A leucine in a loop between two strands marked this site on a KOW domain-containing protein from Oxalobacteraceae, and both chains of the starting antibody Fv closed around it. Every structure and every verdict on binding below came from computation, and none from experiment.

Target sequence: MKKDPIGPGSTVKFDSEDGPQTGTVHEIKTDLTNGAKVALVRVAGTLSGAPWRVPVNDLTHAEAA

Starting design: VH: EVQLVQSGAEVKKPGESLKISCKGSGYNFTNSFIGWVRQMPGKGLEWMGYIYVGSSRTRYSEKFKVQVTISADKSISTAYLQWSSLKASDTAMYYCARLPLGPVPEPFDVVWGQGTLVTVSS VL: DIVMTQTPLSLSVTPGQPASISCRSSQSLVDEYLKRALHWYLQKPGQSPQLLIYEISNRASGVPDRFSGSGSGTDFTLKISRVEAEDVGVYYCMQTLTTPVTFGQGTKVEIK

Numbering runs sequentially along each chain. Antibody residues are labelled heavy-chain or light-chain.

The first variant put glutamine in place of heavy-chain Tyr52 in CDR-H2 and valine in place of light-chain Leu34 in CDR-L1. The tyrosine had rested on target Pro55 and Asp58, hydrogen-bonding to the latter, while the leucine had covered target Lys29, Thr30 and Lys37. The pair was predicted to boost binding and became the running best. Glutamine kept the hydrogen bond and the proline contact, valine added target Ile28, and light-chain Met94 reached target Thr33. Smaller side chains may have allowed a closer fit, though neither substitution could be credited alone.

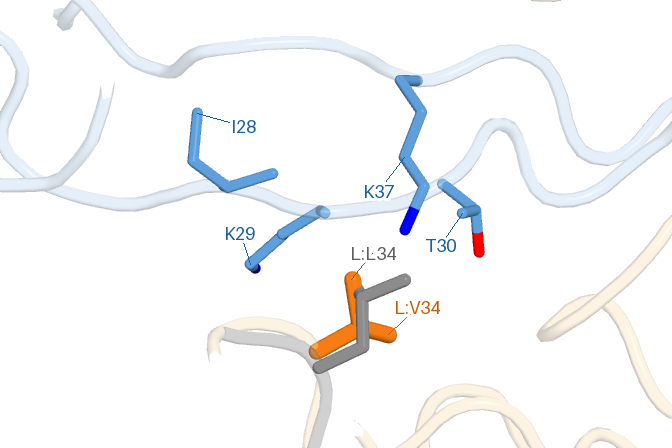
Valine in place of light-chain Leu34 near target Ile28, Lys29, Thr30 and Lys37, with the old side chain gray, the new one orange and target residues blue. Only one of the repeated predictions is pictured each time, with dashes for its possible hydrogen bonds; the text counts only contacts that most of the models share.

Histidine in place of heavy-chain Tyr50, which lay against target Asn34 and Ala36, came with phenylalanine in place of light-chain Tyr54, a framework neighbour of target Leu32. Predicted binding held level, and neither was kept. Histidine touched only the asparagine, while phenylalanine still met the leucine, suggesting that neither hydroxyl was essential.

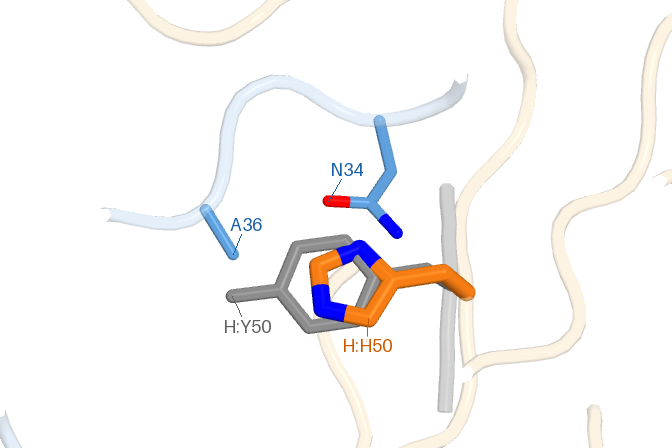
Histidine in place of heavy-chain Tyr50, with target Asn34 and Ala36.

Threonine was tried in place of heavy-chain Ser55, a CDR-H2 residue without lasting target contact. It made no clear difference in silico, so the running best stood. Threonine merely grazed target Asp58, and light-chain Met94 left target Thr33.

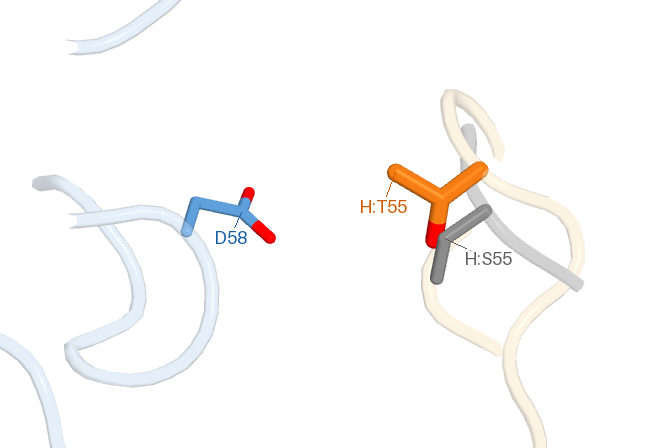
Threonine in place of heavy-chain Ser55, with target Asp58.

In CDR-H1, proline went in place of heavy-chain Phe33, whose ring spanned target Asp31, Asn34, Ala36, Val38 and Pro55. The result was a predicted loss. Proline reached only target Ala36 and Pro55, and heavy-chain Arg57 lost its salt bridge to target Asp58. New interactions, including a salt bridge from heavy-chain Glu106 to target Arg53, apparently could not make up for the ring's broad coverage.

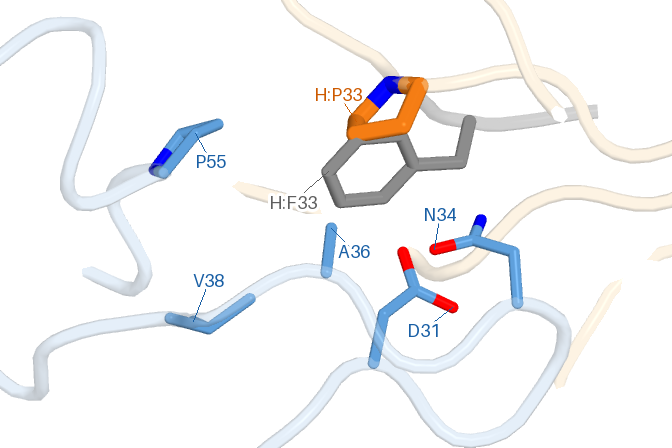
Proline in place of heavy-chain Phe33, with target Asp31, Asn34, Ala36, Val38 and Pro55.

Another variant carried histidine in place of light-chain Ala37, which just brushed target Thr30. It underperformed in silico. Histidine pressed against that threonine, but light-chain Val34 lost contact with it, light-chain Glu55 stopped packing against target Lys29, and heavy-chain Phe33 left target Asn34. The extra bulk probably disturbed the surrounding fit.

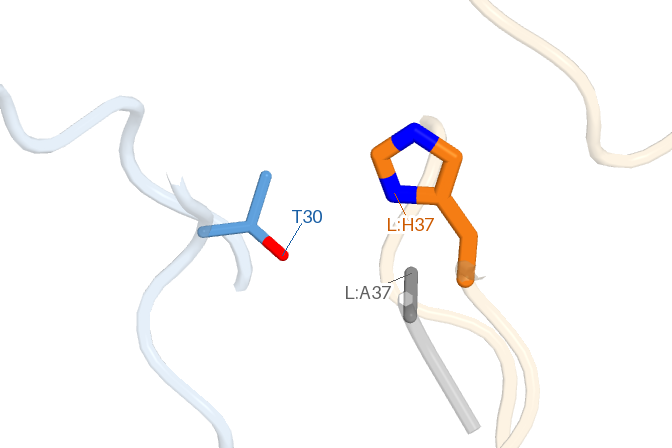
Histidine in place of light-chain Ala37, with target Thr30.

Leucine in place of light-chain Asp31 altered a CDR-L1 residue that formed a salt bridge with target Lys37. The prediction scarcely moved, and aspartate stayed. Leucine found no stable partner, so the bridge seemed to contribute little, as is common for charge pairs exposed to water.

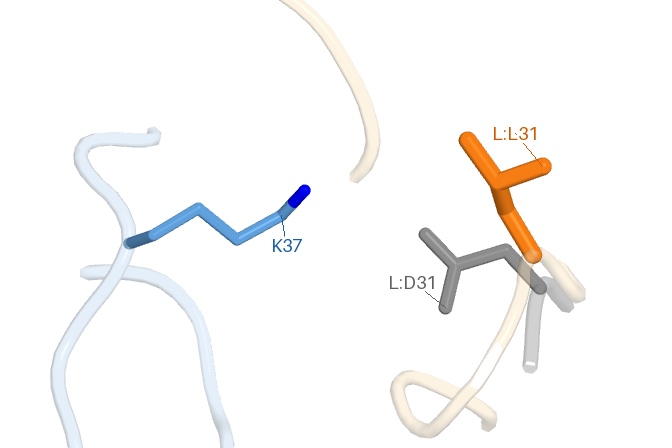
Leucine in place of light-chain Asp31, with target Lys37.

In CDR-H3, isoleucine was put in place of heavy-chain Leu99, which sat against target Asp31 and Leu32. The variant tied with the running best in silico and was set aside. The isomer made the same contacts with much the same chemistry, although light-chain Thr96 lost touch with target Gly35.

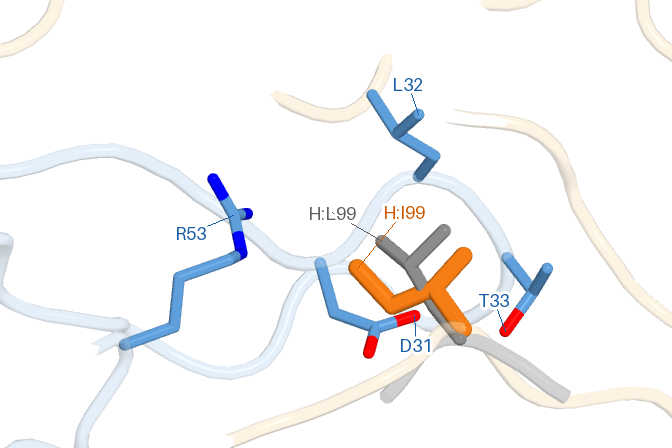
Isoleucine in place of heavy-chain Leu99, with target Asp31, Leu32, Thr33 and Arg53.

Lysine in place of heavy-chain Arg57 changed the salt-bridge partner of target Asp58. No gain or loss was predicted, and arginine remained. Lysine only skimmed target Asn57, which suggested that this bridge was also dispensable.

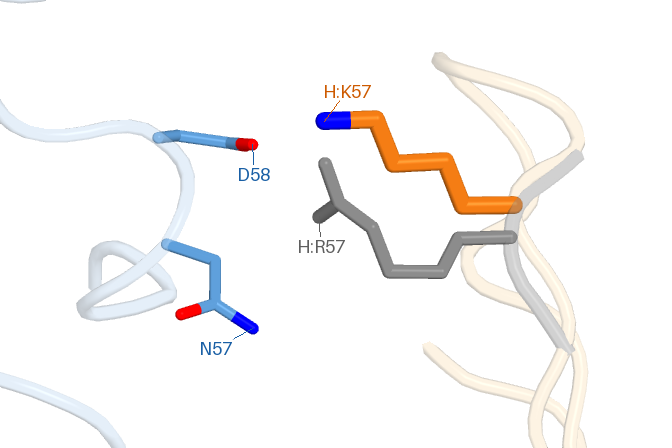
Lysine in place of heavy-chain Arg57, with target Asn57 and Asp58.

Threonine went in place of heavy-chain Val104, a CDR-H3 residue leaning on target Arg53. Computed binding was about the same, so valine was retained. Threonine exchanged that contact for a main-chain hydrogen bond with target Pro51, perhaps an even trade.

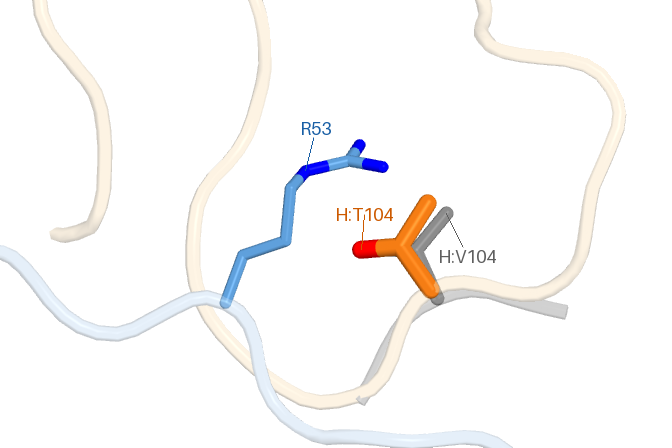
Threonine in place of heavy-chain Val104, with target Arg53.

A double substitution set threonine in place of heavy-chain Tyr50 and glutamine in place of light-chain Thr96. The tyrosine had touched target Asn34 and Ala36. The original threonine, in CDR-L3, had hydrogen-bonded to target Thr30 through both backbone and side chain while nestling against target Leu32 and Gly35. A large predicted loss followed. The complex could not be modelled reliably, leaving no contacts to interpret, and this variant could not separate the two effects.

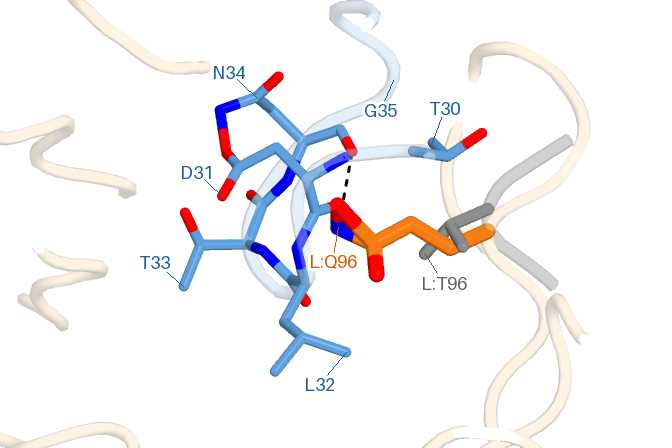
Glutamine in place of light-chain Thr96, with target Thr30 through Gly35.

Arginine was tested in place of heavy-chain Pro103, which lay on target Trp52. The outcome was neutral in silico, and proline stayed. Arginine preserved the tryptophan contact and added a salt bridge to target Asp18, whose benefit may have been offset by the cost of ordering a flexible side chain.

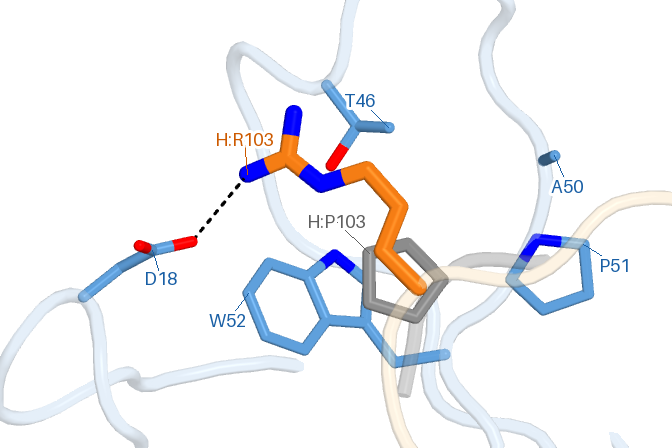
Arginine in place of heavy-chain Pro103, with target Asp18, Thr46, Ala50, Pro51 and Trp52.

Leucine in place of light-chain Thr96 changed the hydrogen-bond partner of target Thr30 on its own. This was predicted to diminish binding sharply, and no dependable bound arrangement emerged. Both leucine and glutamine are larger than threonine and lack its hydroxyl, so the position probably needed a compact hydrogen-bonding residue.

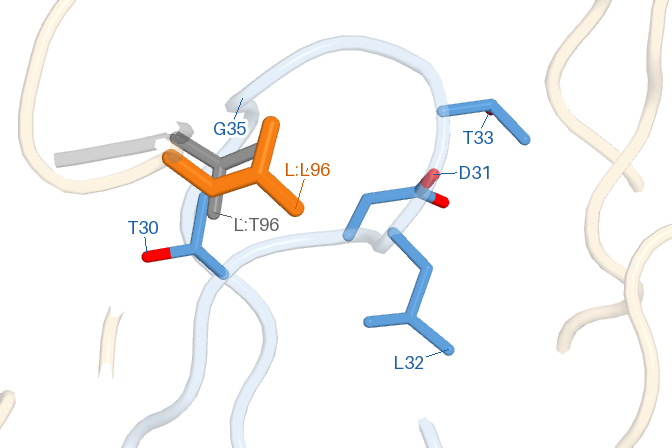
Leucine in place of light-chain Thr96, with target Thr30, Asp31, Leu32, Thr33 and Gly35.

In CDR-H1, threonine stood in place of heavy-chain Asn28, which hydrogen-bonded to target Glu17. Predicted binding was essentially unchanged, as was the running best. Simple packing replaced the hydrogen bond, and light-chain Thr96 lost target Gly35, apparently at little cost.

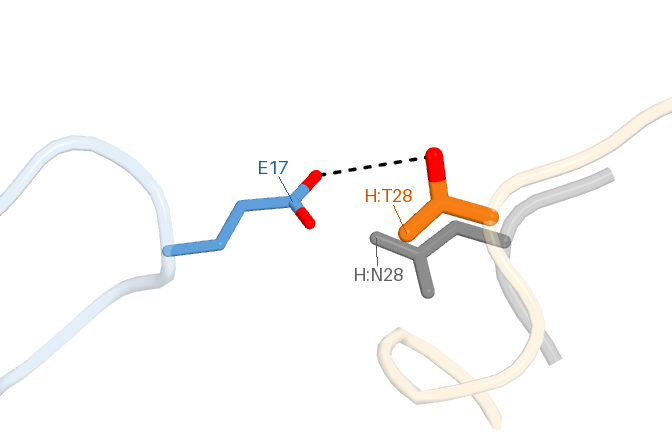
Threonine in place of heavy-chain Asn28, with target Glu17.

Alanine in place of light-chain Tyr54 removed the framework ring that rested on target Leu32. The variant outperformed the running best in silico and replaced it. Alanine hardly reached the leucine, so the contacts did not explain the gain. Relief of crowding was one possibility, consistent with the level result when phenylalanine was tried here as part of a pair.

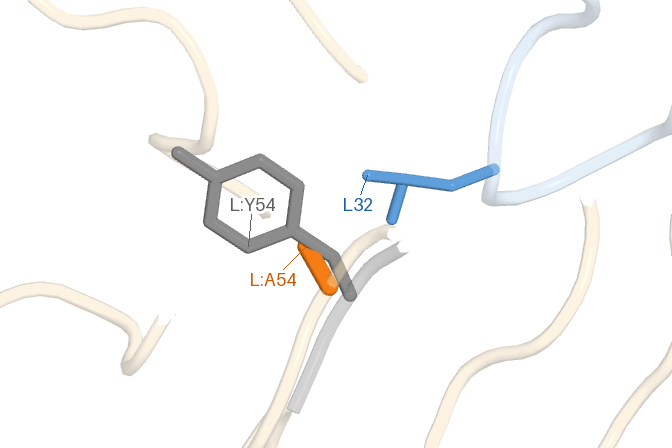
Alanine in place of light-chain Tyr54, with target Leu32.

Histidine was then put in place of heavy-chain Phe33, still spread over target Asp31, Asn34, Ala36, Val38 and Pro55. The predicted loss was large, and the antibody could not be placed with confidence. Taken with the proline result, this implied that the patch preferred a broad nonpolar ring, which the smaller, more polar imidazole could not imitate.

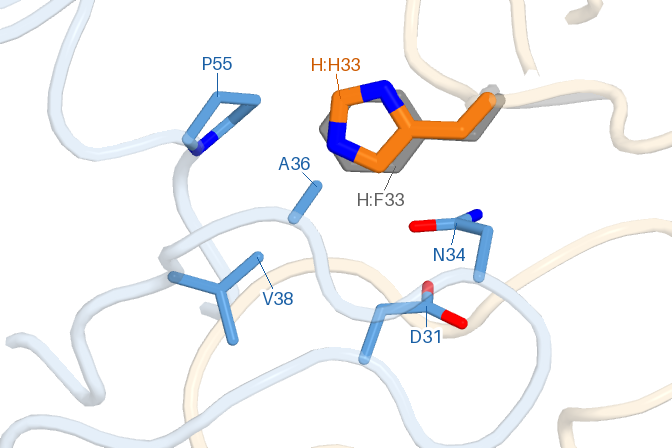
Histidine in place of heavy-chain Phe33, laid onto the earlier design's pose, with target Asp31, Asn34, Ala36, Val38 and Pro55.

Arginine in place of heavy-chain Gly102 added a side chain where CDR-H3 made a backbone-to-backbone hydrogen bond with target Arg53. The substitution was predicted to diminish binding. The bond survived and the new side chain met target Trp52, but heavy-chain Leu99 lost contact with target Arg53. Bulk, nearby like charges or the loss of glycine's backbone freedom might have been responsible.

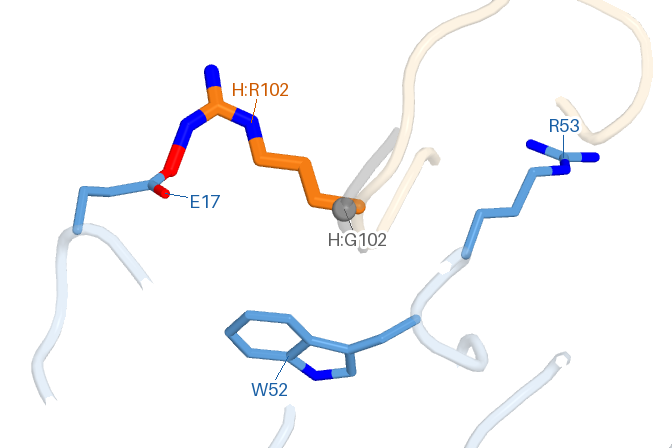
Arginine in place of heavy-chain Gly102, with target Glu17, Trp52 and Arg53.

Serine went in place of heavy-chain Leu99, which in the running best touched target Asp31, Leu32 and Arg53. It brought a predicted gain and was carried forward. Serine hydrogen-bonded to target Asp31 and Thr33. Elsewhere, heavy-chain Thr30 reached target Glu17, while light-chain Tyr41 gave up its hydrogen bond to the backbone of target Leu32. A small hydroxyl probably satisfied the loop's polar side chains as neither leucine nor isoleucine could.

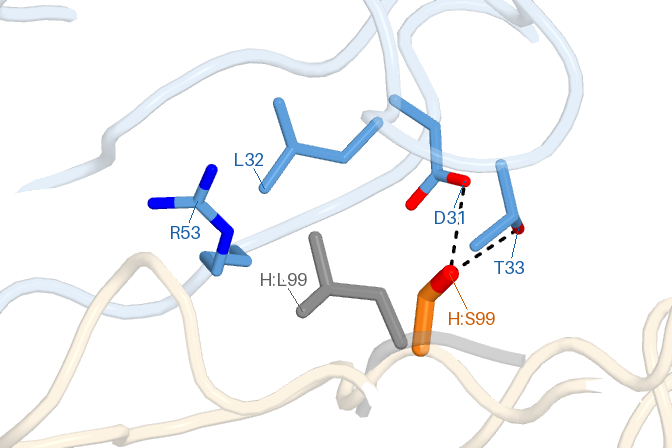
Serine in place of heavy-chain Leu99, with target Asp31, Leu32, Thr33 and Arg53.

That variant was the best overall, combining heavy-chain Gln52 and Ser99 with light-chain Val34 and Ala54. It far outperformed the starting design in silico, and its interface was modelled with moderate confidence.

Final design: VH: EVQLVQSGAEVKKPGESLKISCKGSGYNFTNSFIGWVRQMPGKGLEWMGYIQVGSSRTRYSEKFKVQVTISADKSISTAYLQWSSLKASDTAMYYCARSPLGPVPEPFDVVWGQGTLVTVSS VL: DIVMTQTPLSLSVTPGQPASISCRSSQSLVDEYVKRALHWYLQKPGQSPQLLIAEISNRASGVPDRFSGSGSGTDFTLKISRVEAEDVGVYYCMQTLTTPVTFGQGTKVEIK

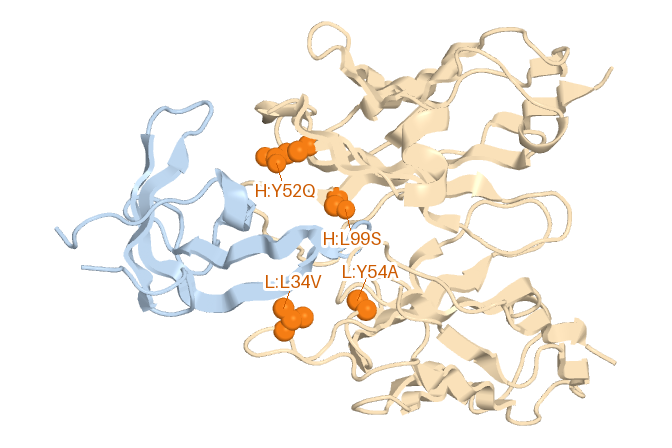
The final complex, with the target pale blue, the binder pale orange and side chains that differ from the start as orange spheres.

Overall, the predictions favored a close fit around target Thr30 to Ala36. They called for a broad nonpolar ring at heavy-chain position 33, a compact threonine at light-chain position 96 to bond with target Thr30, and a small hydroxyl at heavy-chain position 99 for target Asp31 and Thr33. Beside target Leu32, alanine was preferred to tyrosine at light-chain position 54. Heavy-chain Gln52 and light-chain Val34 were favored as a pair, and heavy-chain Gly102 suited the backbone pairing with target Arg53. The substitutions to avoid were proline or histidine at heavy-chain position 33 and added bulk at light-chain positions 37 and 96 or heavy-chain position 102. Making or breaking outlying salt bridges did little to predicted binding.